Editing an antibody Fv against a Tevenvirinae BON domain-containing protein

The target is a BON domain-containing protein from Tevenvirinae: MSIANELIKVLNEAKVNQLEVNLQEVSDGIKVTISGDYAGATERVCDSLEEVVSCIKRDIYAYGII

The starting Fv, numbered sequentially along each chain, is: VH: QVQLQESGGDLVKPGGSLRLSCAASGFTFSDAIMNWVRQAPGKGLEWLSSIVPYHGRTNYADSVKGRFTISRDNAKNSLYLQMNSLRAEDTAVYYCARDLPERFSAGDFDYWGQGTLVTVSS VL: QSALTQPPSASGSPGQSVTISCTGTSSDVGGLHFASWYQQHPGKAPKLMIYEKTKRPSGVPDRFSGSKSGNTASLTVSGLQAEDEADYFCSSTTFDLKLVFGGGTKLTVL

Computed backbone of the complex, before any changes:
Amino acid sequence: MSIANELIKVLNEAKVNQLEVNLQEVSDGIKVTISGDYAGATERVCDSLEEVVSCIKRDIYAYGII
Amino acid sequence: QVQLQESGGDLVKPGGSLRLSCAASGFTFSDAIMNWVRQAPGKGLEWLSSIVPYHGRTNYADSVKGRFTISRDNAKNSLYLQMNSLRAEDTAVYYCARDLPERFSAGDFDYWGQGTLVTVSS
Amino acid sequence: QSALTQPPSASGSPGQSVTISCTGTSSDVGGLHFASWYQQHPGKAPKLMIYEKTKRPSGVPDRFSGSKSGNTASLTVSGLQAEDEADYFCSSTTFDLKLVFGGGTKLTVL
């Protein structure tokens, strides 16, 4: 599975788990913002799409509703 | 201001059971991912277990899975480790640790208790 | 055997720089996306020095720096001081919050 398809999969899983994810290209990488009703909001800058996918998966595990 | 205090460490015989407690203060315990980590005398650190807030998912190292149970009581700001079927190799200082409160930085332990010693010996 | 390999010891003289390596040896931690470093003085609990490869918690001096290249994370201690003599552990986590520590490096200040 390509990294692009994996990213789409985890973004859909985050939505099902009531987590909102925003990705923004910045000068030092990809800014990932994740928020939920009781997860609050946070942000981090990732170096790669692999790291973005890993961060989203970890947040789903920790704070997802399913 | 953040404080974690372990208790319940003792001398037990192999096959025995022990329950460790960790009292927390100075932060919103119910929002925190909490962990147990041990260190055998003169040895390195070994992560044992985590418990997430909200939905209470737990995870365990293979070395303790099936023998140890992590739990929490948010009303008492307390974390627990029930240890069953203890073995000599479980002899260690046991720490409770808080994940850094910057959510989504899970796995980074910014506060640790002082540790409680568990000795498993005949 | 840990999936994260560290040298068992490192040393340097006051004022020098020392780099401690941490290499992932399994697919579970091979990316080191969540690499962290802990300092431990004898008889004390570990202290978080670096998280997310390069970030320093508040109160950690900037002479401690972290980096990552491929499957290797590095902790560099510059301007080495006597109080830096301690054990240093790297760690990394999977997405389901399983955590692995390296075996530790004893740093000696000569």

All structures and effects on binding described here are computed predictions, not measurements.

The first candidate carries light-chain H33→N/F34→K, in CDR-L1, and its predicted binding roughly matches that of the starting design, which remains the incumbent. The asparagine keeps the histidine's contacts with target E50 and E51 and forms a hydrogen bond to S54. The lysine reaches only target R58, whereas the phenylalanine also lies against S54 and C55. The new bond may offset the lost packing, or neither may matter much.

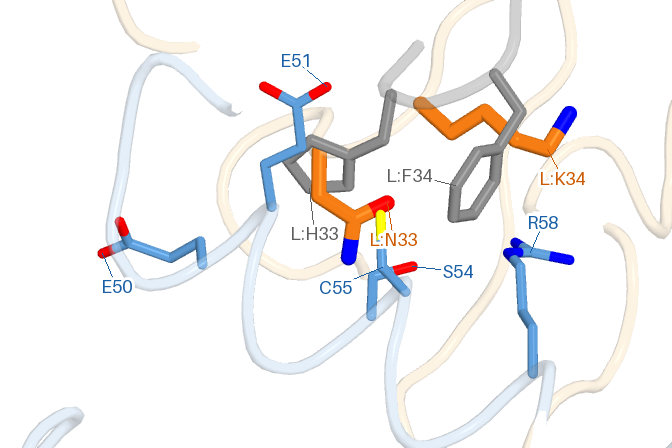
Light-chain H33→N/F34→K with target E50, E51, S54, C55 and R58, showing old side chains in gray, new ones in orange and target residues in blue. Only one of the repeated predictions is pictured each time, with dashes for its possible hydrogen bonds; the discussion ignores those that don't recur across predictions.

Light-chain F34→I has essentially no effect on predicted binding and is not kept. Isoleucine gives up the ring's contacts with target S54, C55 and R58 and finds no steady partner, while light-chain H33 picks up a hydrogen bond to target S54. The aromatic ring therefore seems dispensable, even though it sits in the interface.

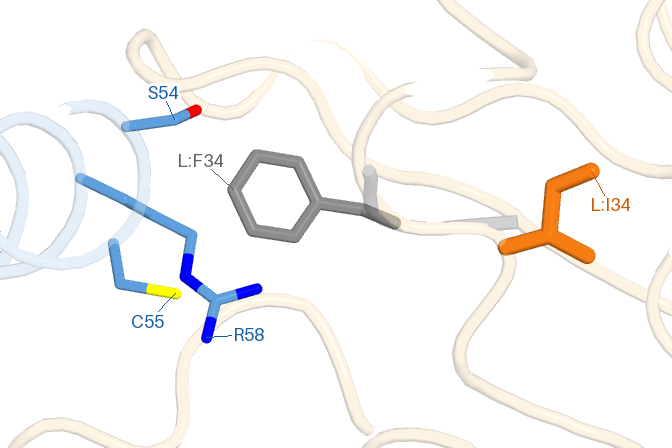
Light-chain F34→I with target S54, C55 and R58.

Consider heavy-chain S105→G/light-chain K55→I. Modelled affinity is neither raised nor lowered appreciably, so the incumbent stays. In CDR-H3, the serine only grazes target R44 and R58. The glycine bonds to R58 through its backbone, but neighbouring heavy-chain A106 loses contact with that arginine, perhaps an even trade. Light-chain position 55, in CDR-L2, has no steady target contact with either side chain.

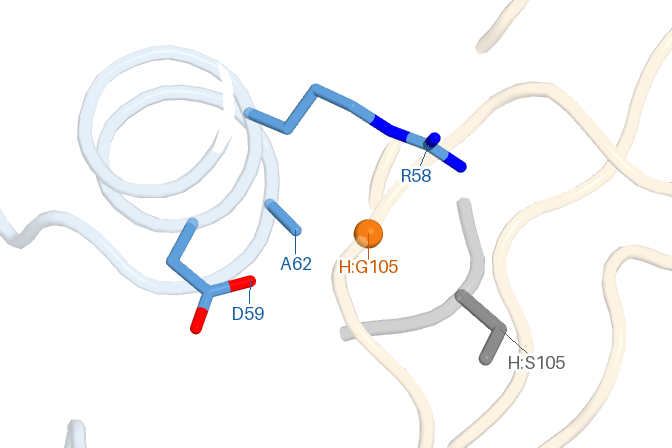
Heavy-chain S105→G with target R58, D59 and A62, the old binder overlaid on the new pose.

Given heavy-chain N59→M, in CDR-H2, binding is expected to be about unaltered, and the edit is set aside. Methionine rests against target Y61, which asparagine only brushes, and light-chain F95 gains contacts with target V53 and K57. A flexible nonpolar side chain is a reasonable partner for a tyrosine ring, but the added contact brings no clear benefit here.

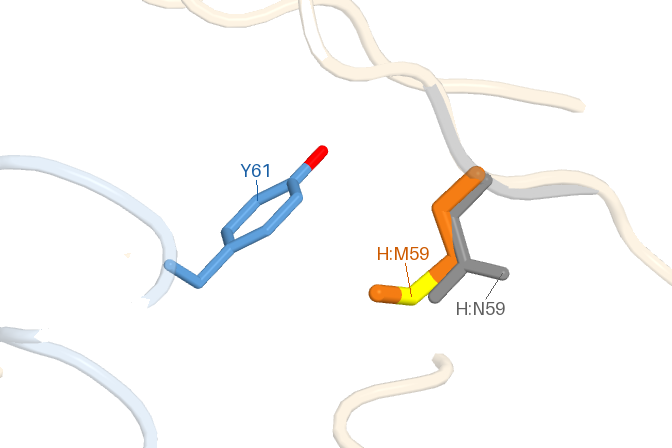
Heavy-chain N59→M with target Y61, the old binder overlaid on the new pose.

If heavy-chain H55→N is made, in CDR-H2, binding is predicted to be better, and this candidate becomes the incumbent. Histidine hydrogen-bonds to the backbone of target G64 and leans on I65. Asparagine bonds to the backbones of both G64 and I66, at the target's C-terminus. Its compact amide can donate and accept hydrogen bonds, which plausibly suits an exposed loop backbone. Nearby, heavy-chain I33 and S105 gain contacts with target Y63.

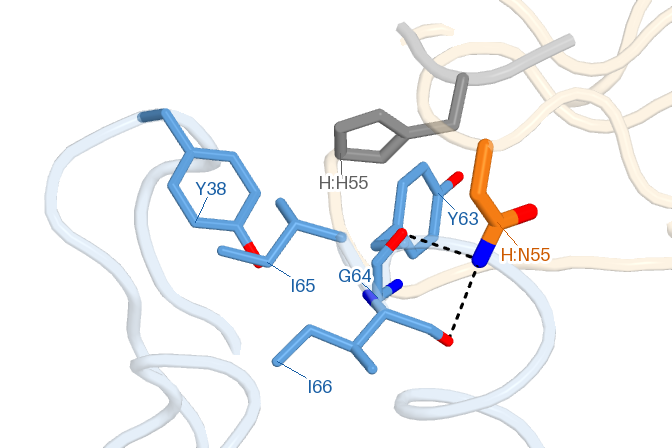
Heavy-chain H55→N with target Y38, Y63, G64, I65 and I66.

In the heavy-chain E102→T candidate, predicted recognition of the target is poorer, and the edit is dropped. Neither residue at this CDR-H3 position touches the target steadily, so direct contacts do not explain the result. The pose shifts, however, and heavy-chain N55 loses its bond to target I66 while heavy-chain I33 leaves target Y63. An indirect effect through loop shape is possible.

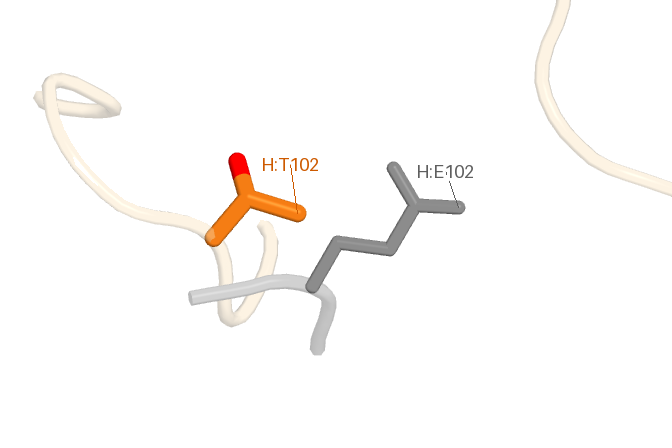
Heavy-chain E102→T, the old binder overlaid on the new pose, with no target residue near enough to draw.

The candidate with light-chain D96→S, in CDR-L3, underperforms the incumbent in predicted binding and is discarded. Aspartate lies against target Y61, whereas the shorter serine has no lasting contact. The binder also repositions, losing the bond from heavy-chain N55 to target I66 and some packing on target Y63. New contacts elsewhere, including a salt bridge from heavy-chain R103 to target D59, apparently do not compensate.

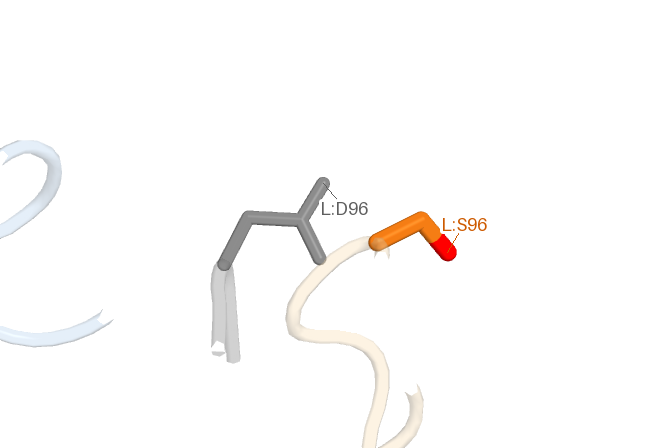
Light-chain D96→S, the old binder overlaid on the new pose, with no target residue near enough to draw.

Heavy-chain N55→H/light-chain D96→G weakens predicted binding, so the incumbent stands. The restored histidine touches target I65 and bonds to G64, but lacks the bond to I66. Glycine removes the aspartate's contact with target Y61, and the pose moves. The earlier single edits suggest that both changes could hurt, though this pair cannot tell us their shares.

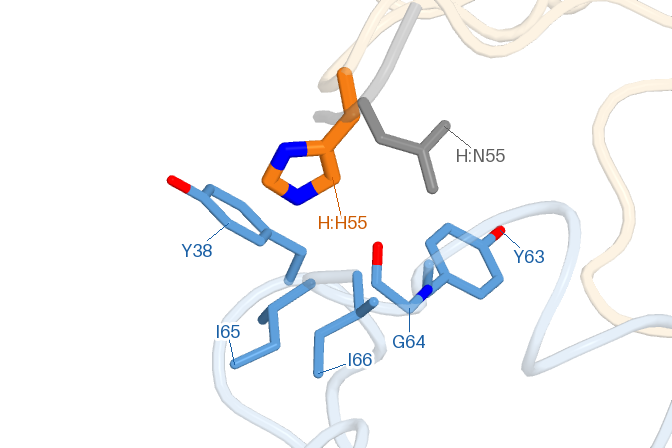
Heavy-chain N55→H with target Y38, Y63, G64, I65 and I66.

Consider heavy-chain N55→Q/light-chain L97→F. Computed affinity is about level with the incumbent's, and neither edit is kept. The longer glutamine rests on target I65 in place of bonding to G64 and I66, while heavy-chain R57 takes up a bond to target G64. In CDR-L3, phenylalanine retains leucine's contacts with target R58 and Y61 and exchanges A62 for K57. The asparagine's bonds can apparently be compensated for, although which change does so is unclear.

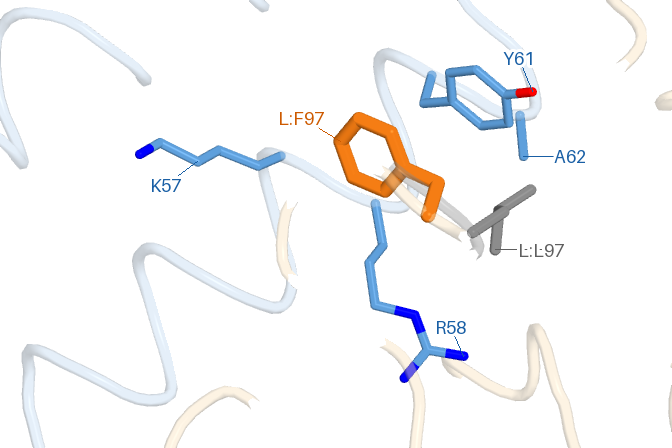
Light-chain L97→F with target K57, R58, Y61 and A62.

Given heavy-chain V52→S/G107→F, binding is expected to improve, and both edits enter the incumbent. In CDR-H3, a glycine with no steady contact becomes a ring lying against target R58 and Y61. Such a ring can suit both arginine's flat charged group and another aromatic. In CDR-H2, serine keeps valine's contact with target Y61 but releases A62. The pose shifts so that heavy-chain I33 and S50 engage target Y61, while several contacts with Y63 disappear. Closer enclosure of Y61 may explain the gain, but neither edit can be credited alone.

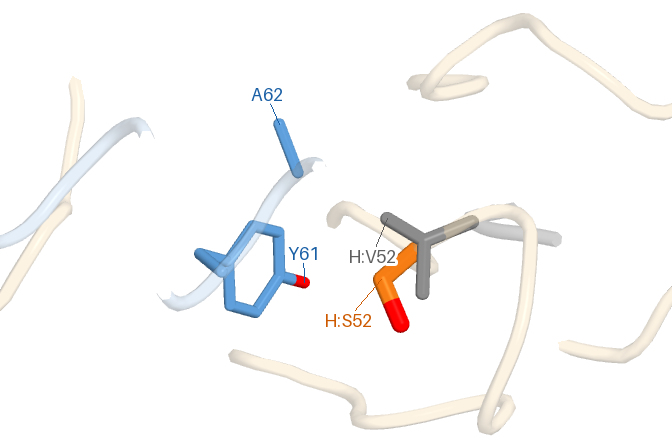
Heavy-chain V52→S with target Y61 and A62.

If heavy-chain S50→Y/Y54→D is made, in CDR-H2, predicted binding is far poorer, and the pair is rejected. Tyrosine at position 50 still touches target Y61 but loses the serine's hydrogen bonds to it. Aspartate at 54 abandons the ring's packing on target Y38, A62 and Y63, and the pose changes. Crowding around Y61 and a charge beside a largely nonpolar patch are both plausible causes.

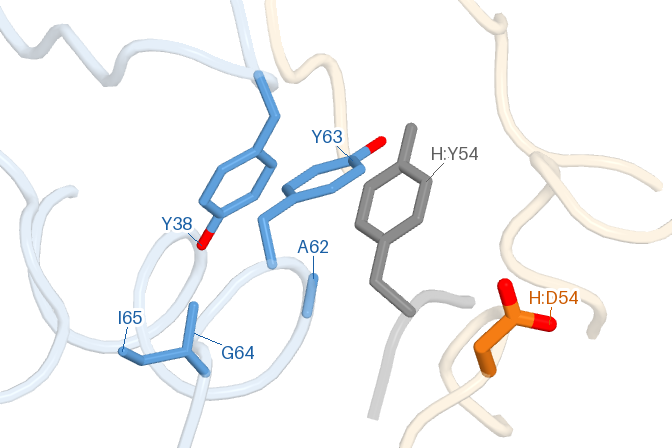
Heavy-chain Y54→D with target Y38, A62, Y63, G64 and I65.

In the light-chain L97→E candidate, modelled recognition is far poorer, so leucine stays. In the incumbent it touches target K57 and Y61, whereas glutamate keeps only K57. Heavy-chain F107 also loses contact with target R58. An acid might look attractive near these basic residues, but this one forms no salt bridge. The position probably needs a nonpolar surface against target Y61, which leucine and phenylalanine both supply.

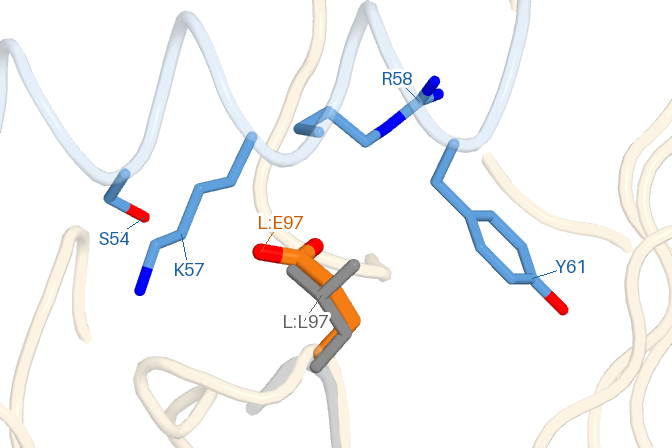
Light-chain L97→E with target S54, K57, R58 and Y61.

The candidate with heavy-chain N59→M/light-chain F34→N outperforms the incumbent in predicted binding and replaces it. Methionine again turns a glancing contact with target Y61 into packing. Light-chain position 34 moves from target E51 and C55 to R58, which also gains a salt bridge from light-chain E52 and contact with heavy-chain A106. The smaller, polar asparagine may let these partners gather around the arginine. Methionine alone was neutral earlier, but the surroundings of target Y61 have since changed, so the credit belongs to the pair.

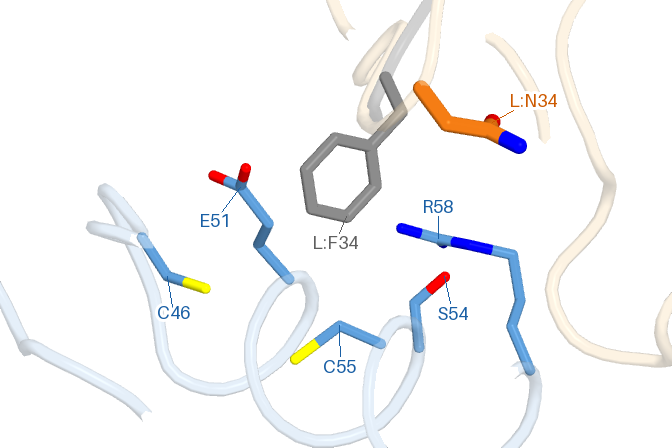
Light-chain F34→N with target C46, E51, S54, C55 and R58.

Heavy-chain I33→G/F107→T greatly weakens predicted binding and is not carried forward. In CDR-H1, glycine erases the isoleucine's packing on target Y61 and A62. Threonine at 107 still reaches target R58 but no longer Y61. The pose moves, and heavy-chain S50 loses a hydrogen bond and packing with that same tyrosine. Both edits strip nonpolar surface from around it, a likely reason for so large a loss.

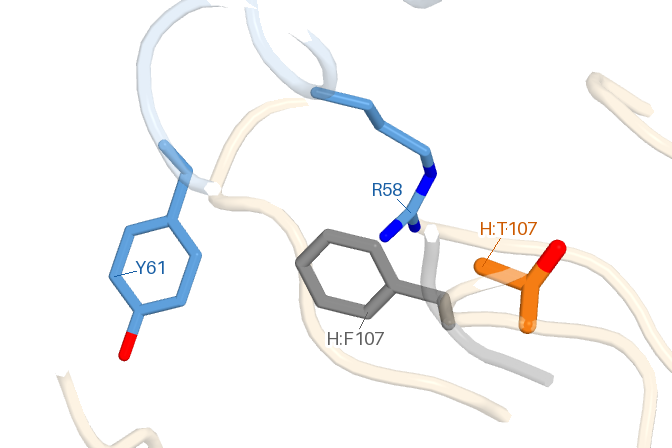
Heavy-chain F107→T with target R58 and Y61.

Consider heavy-chain S50→D/P101→S. Computed affinity is sharply lowered, and the incumbent is retained. Aspartate preserves the serine's kinds of contact with target Y61, while replacing the CDR-H3 proline removes packing on target A62 and Y63. Heavy-chain R57 also loses its salt bridge to target E13, and heavy-chain N55 its packing on target I65 and I66. The cost could come from burying a charge, from losing proline's packing and rigidity, or from both.

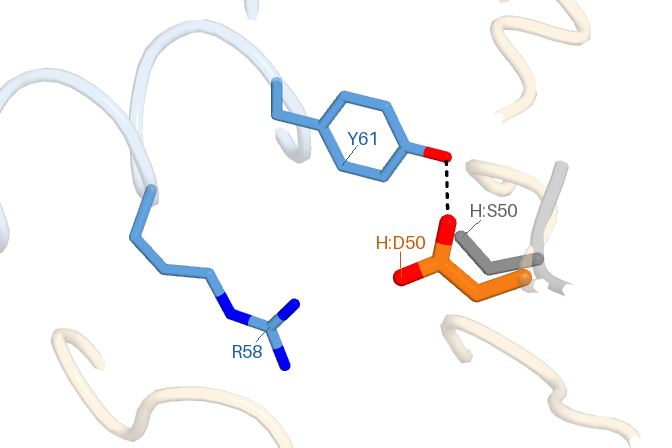
Heavy-chain S50→D with target R58 and Y61.

Given heavy-chain Y54→K/light-chain F95→S, expected binding is roughly unaltered, and the incumbent stays. Tyrosine rests on target Y63 and I65, whereas lysine only skims A62, Y63 and G64. In CDR-L3, serine loses the phenylalanine's packing on target V53 and K57 but keeps the backbone hydrogen bond to K57, which does not require a ring. Neither aromatic side chain appears essential in this setting.

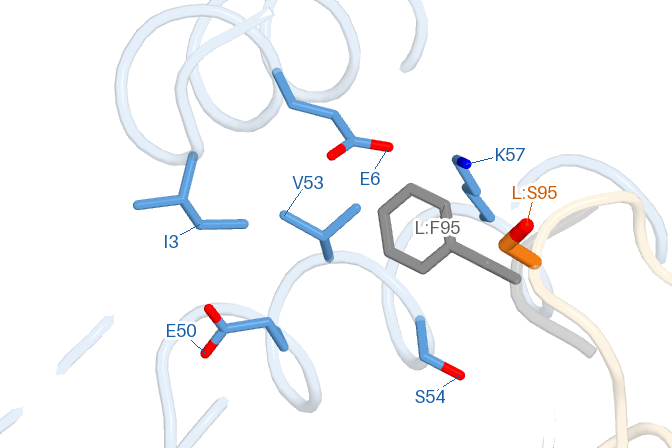
Light-chain F95→S with target I3, E6, E50, V53, S54 and K57.

If heavy-chain F107→I/light-chain F95→Y is made, binding is predicted to be far poorer, and both edits are dropped. Isoleucine loses the ring's contacts with target R58 and Y61. Light-chain N34 and E52 also let go of R58, although heavy-chain D99 gains a salt bridge to it. The tyrosine keeps the contact with target V53 and the backbone bond to K57, trading packing on K57 for E50. The missing ring at heavy-chain 107 seems the likelier cause, but the edits are not tested separately.

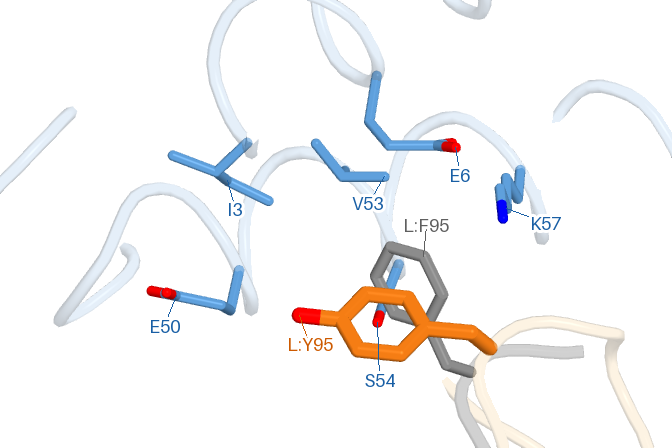
Light-chain F95→Y with target I3, E6, E50, V53, S54 and K57.

The best design overall carries heavy-chain V52→S/H55→N/N59→M/G107→F and light-chain F34→N, and is predicted to bind far better than the start, with a confidently modelled interface.

Its sequence is: VH: QVQLQESGGDLVKPGGSLRLSCAASGFTFSDAIMNWVRQAPGKGLEWLSSISPYNGRTMYADSVKGRFTISRDNAKNSLYLQMNSLRAEDTAVYYCARDLPERFSAFDFDYWGQGTLVTVSS VL: QSALTQPPSASGSPGQSVTISCTGTSSDVGGLHNASWYQQHPGKAPKLMIYEKTKRPSGVPDRFSGSKSGNTASLTVSGLQAEDEADYFCSSTTFDLKLVFGGGTKLTVL

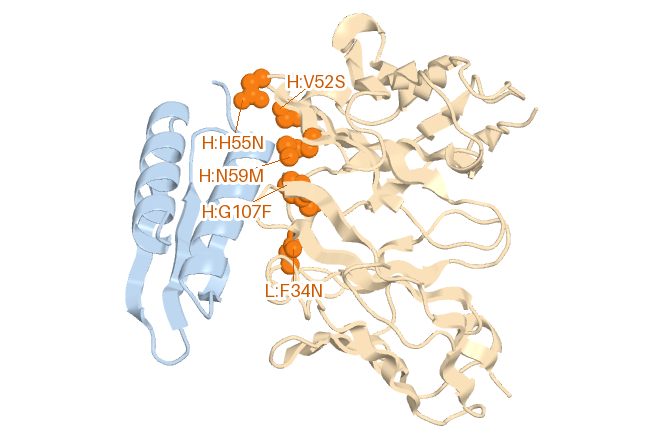
The whole final complex, with the target in pale blue, the binder in pale orange and side chains that differ from the start as orange spheres.

The predictions favor a binder that surrounds target Y61 and R58. Around Y61, that means nonpolar side chains at heavy-chain 33 and light-chain 97, a small neutral hydrogen-bonding residue at heavy-chain 50, and an aromatic ring at heavy-chain 107 that also reaches R58. Heavy-chain S52 and M59 complete the enclosure, with heavy-chain P101 against target A62 and Y63. Target R58 is further held by light-chain N34 and acidic light-chain E52, while asparagine is preferred over histidine at heavy-chain 55 for the target's C-terminal backbone. Much of this evidence comes from paired edits, so it supports the arrangement more firmly than any one residue.

The predictions disfavor glutamate at light-chain 97 and, within the pairs tried, bulk or negative charge at heavy-chain 50, aspartate at heavy-chain 54, and smaller residues at heavy-chain 33, 101 or 107. They also favor leaving heavy-chain E102 and light-chain D96 alone, since replacing either shifts the pose. The rings at light-chain 34 and 95 and heavy-chain 54 appear more expendable than the packing around target Y61 and R58.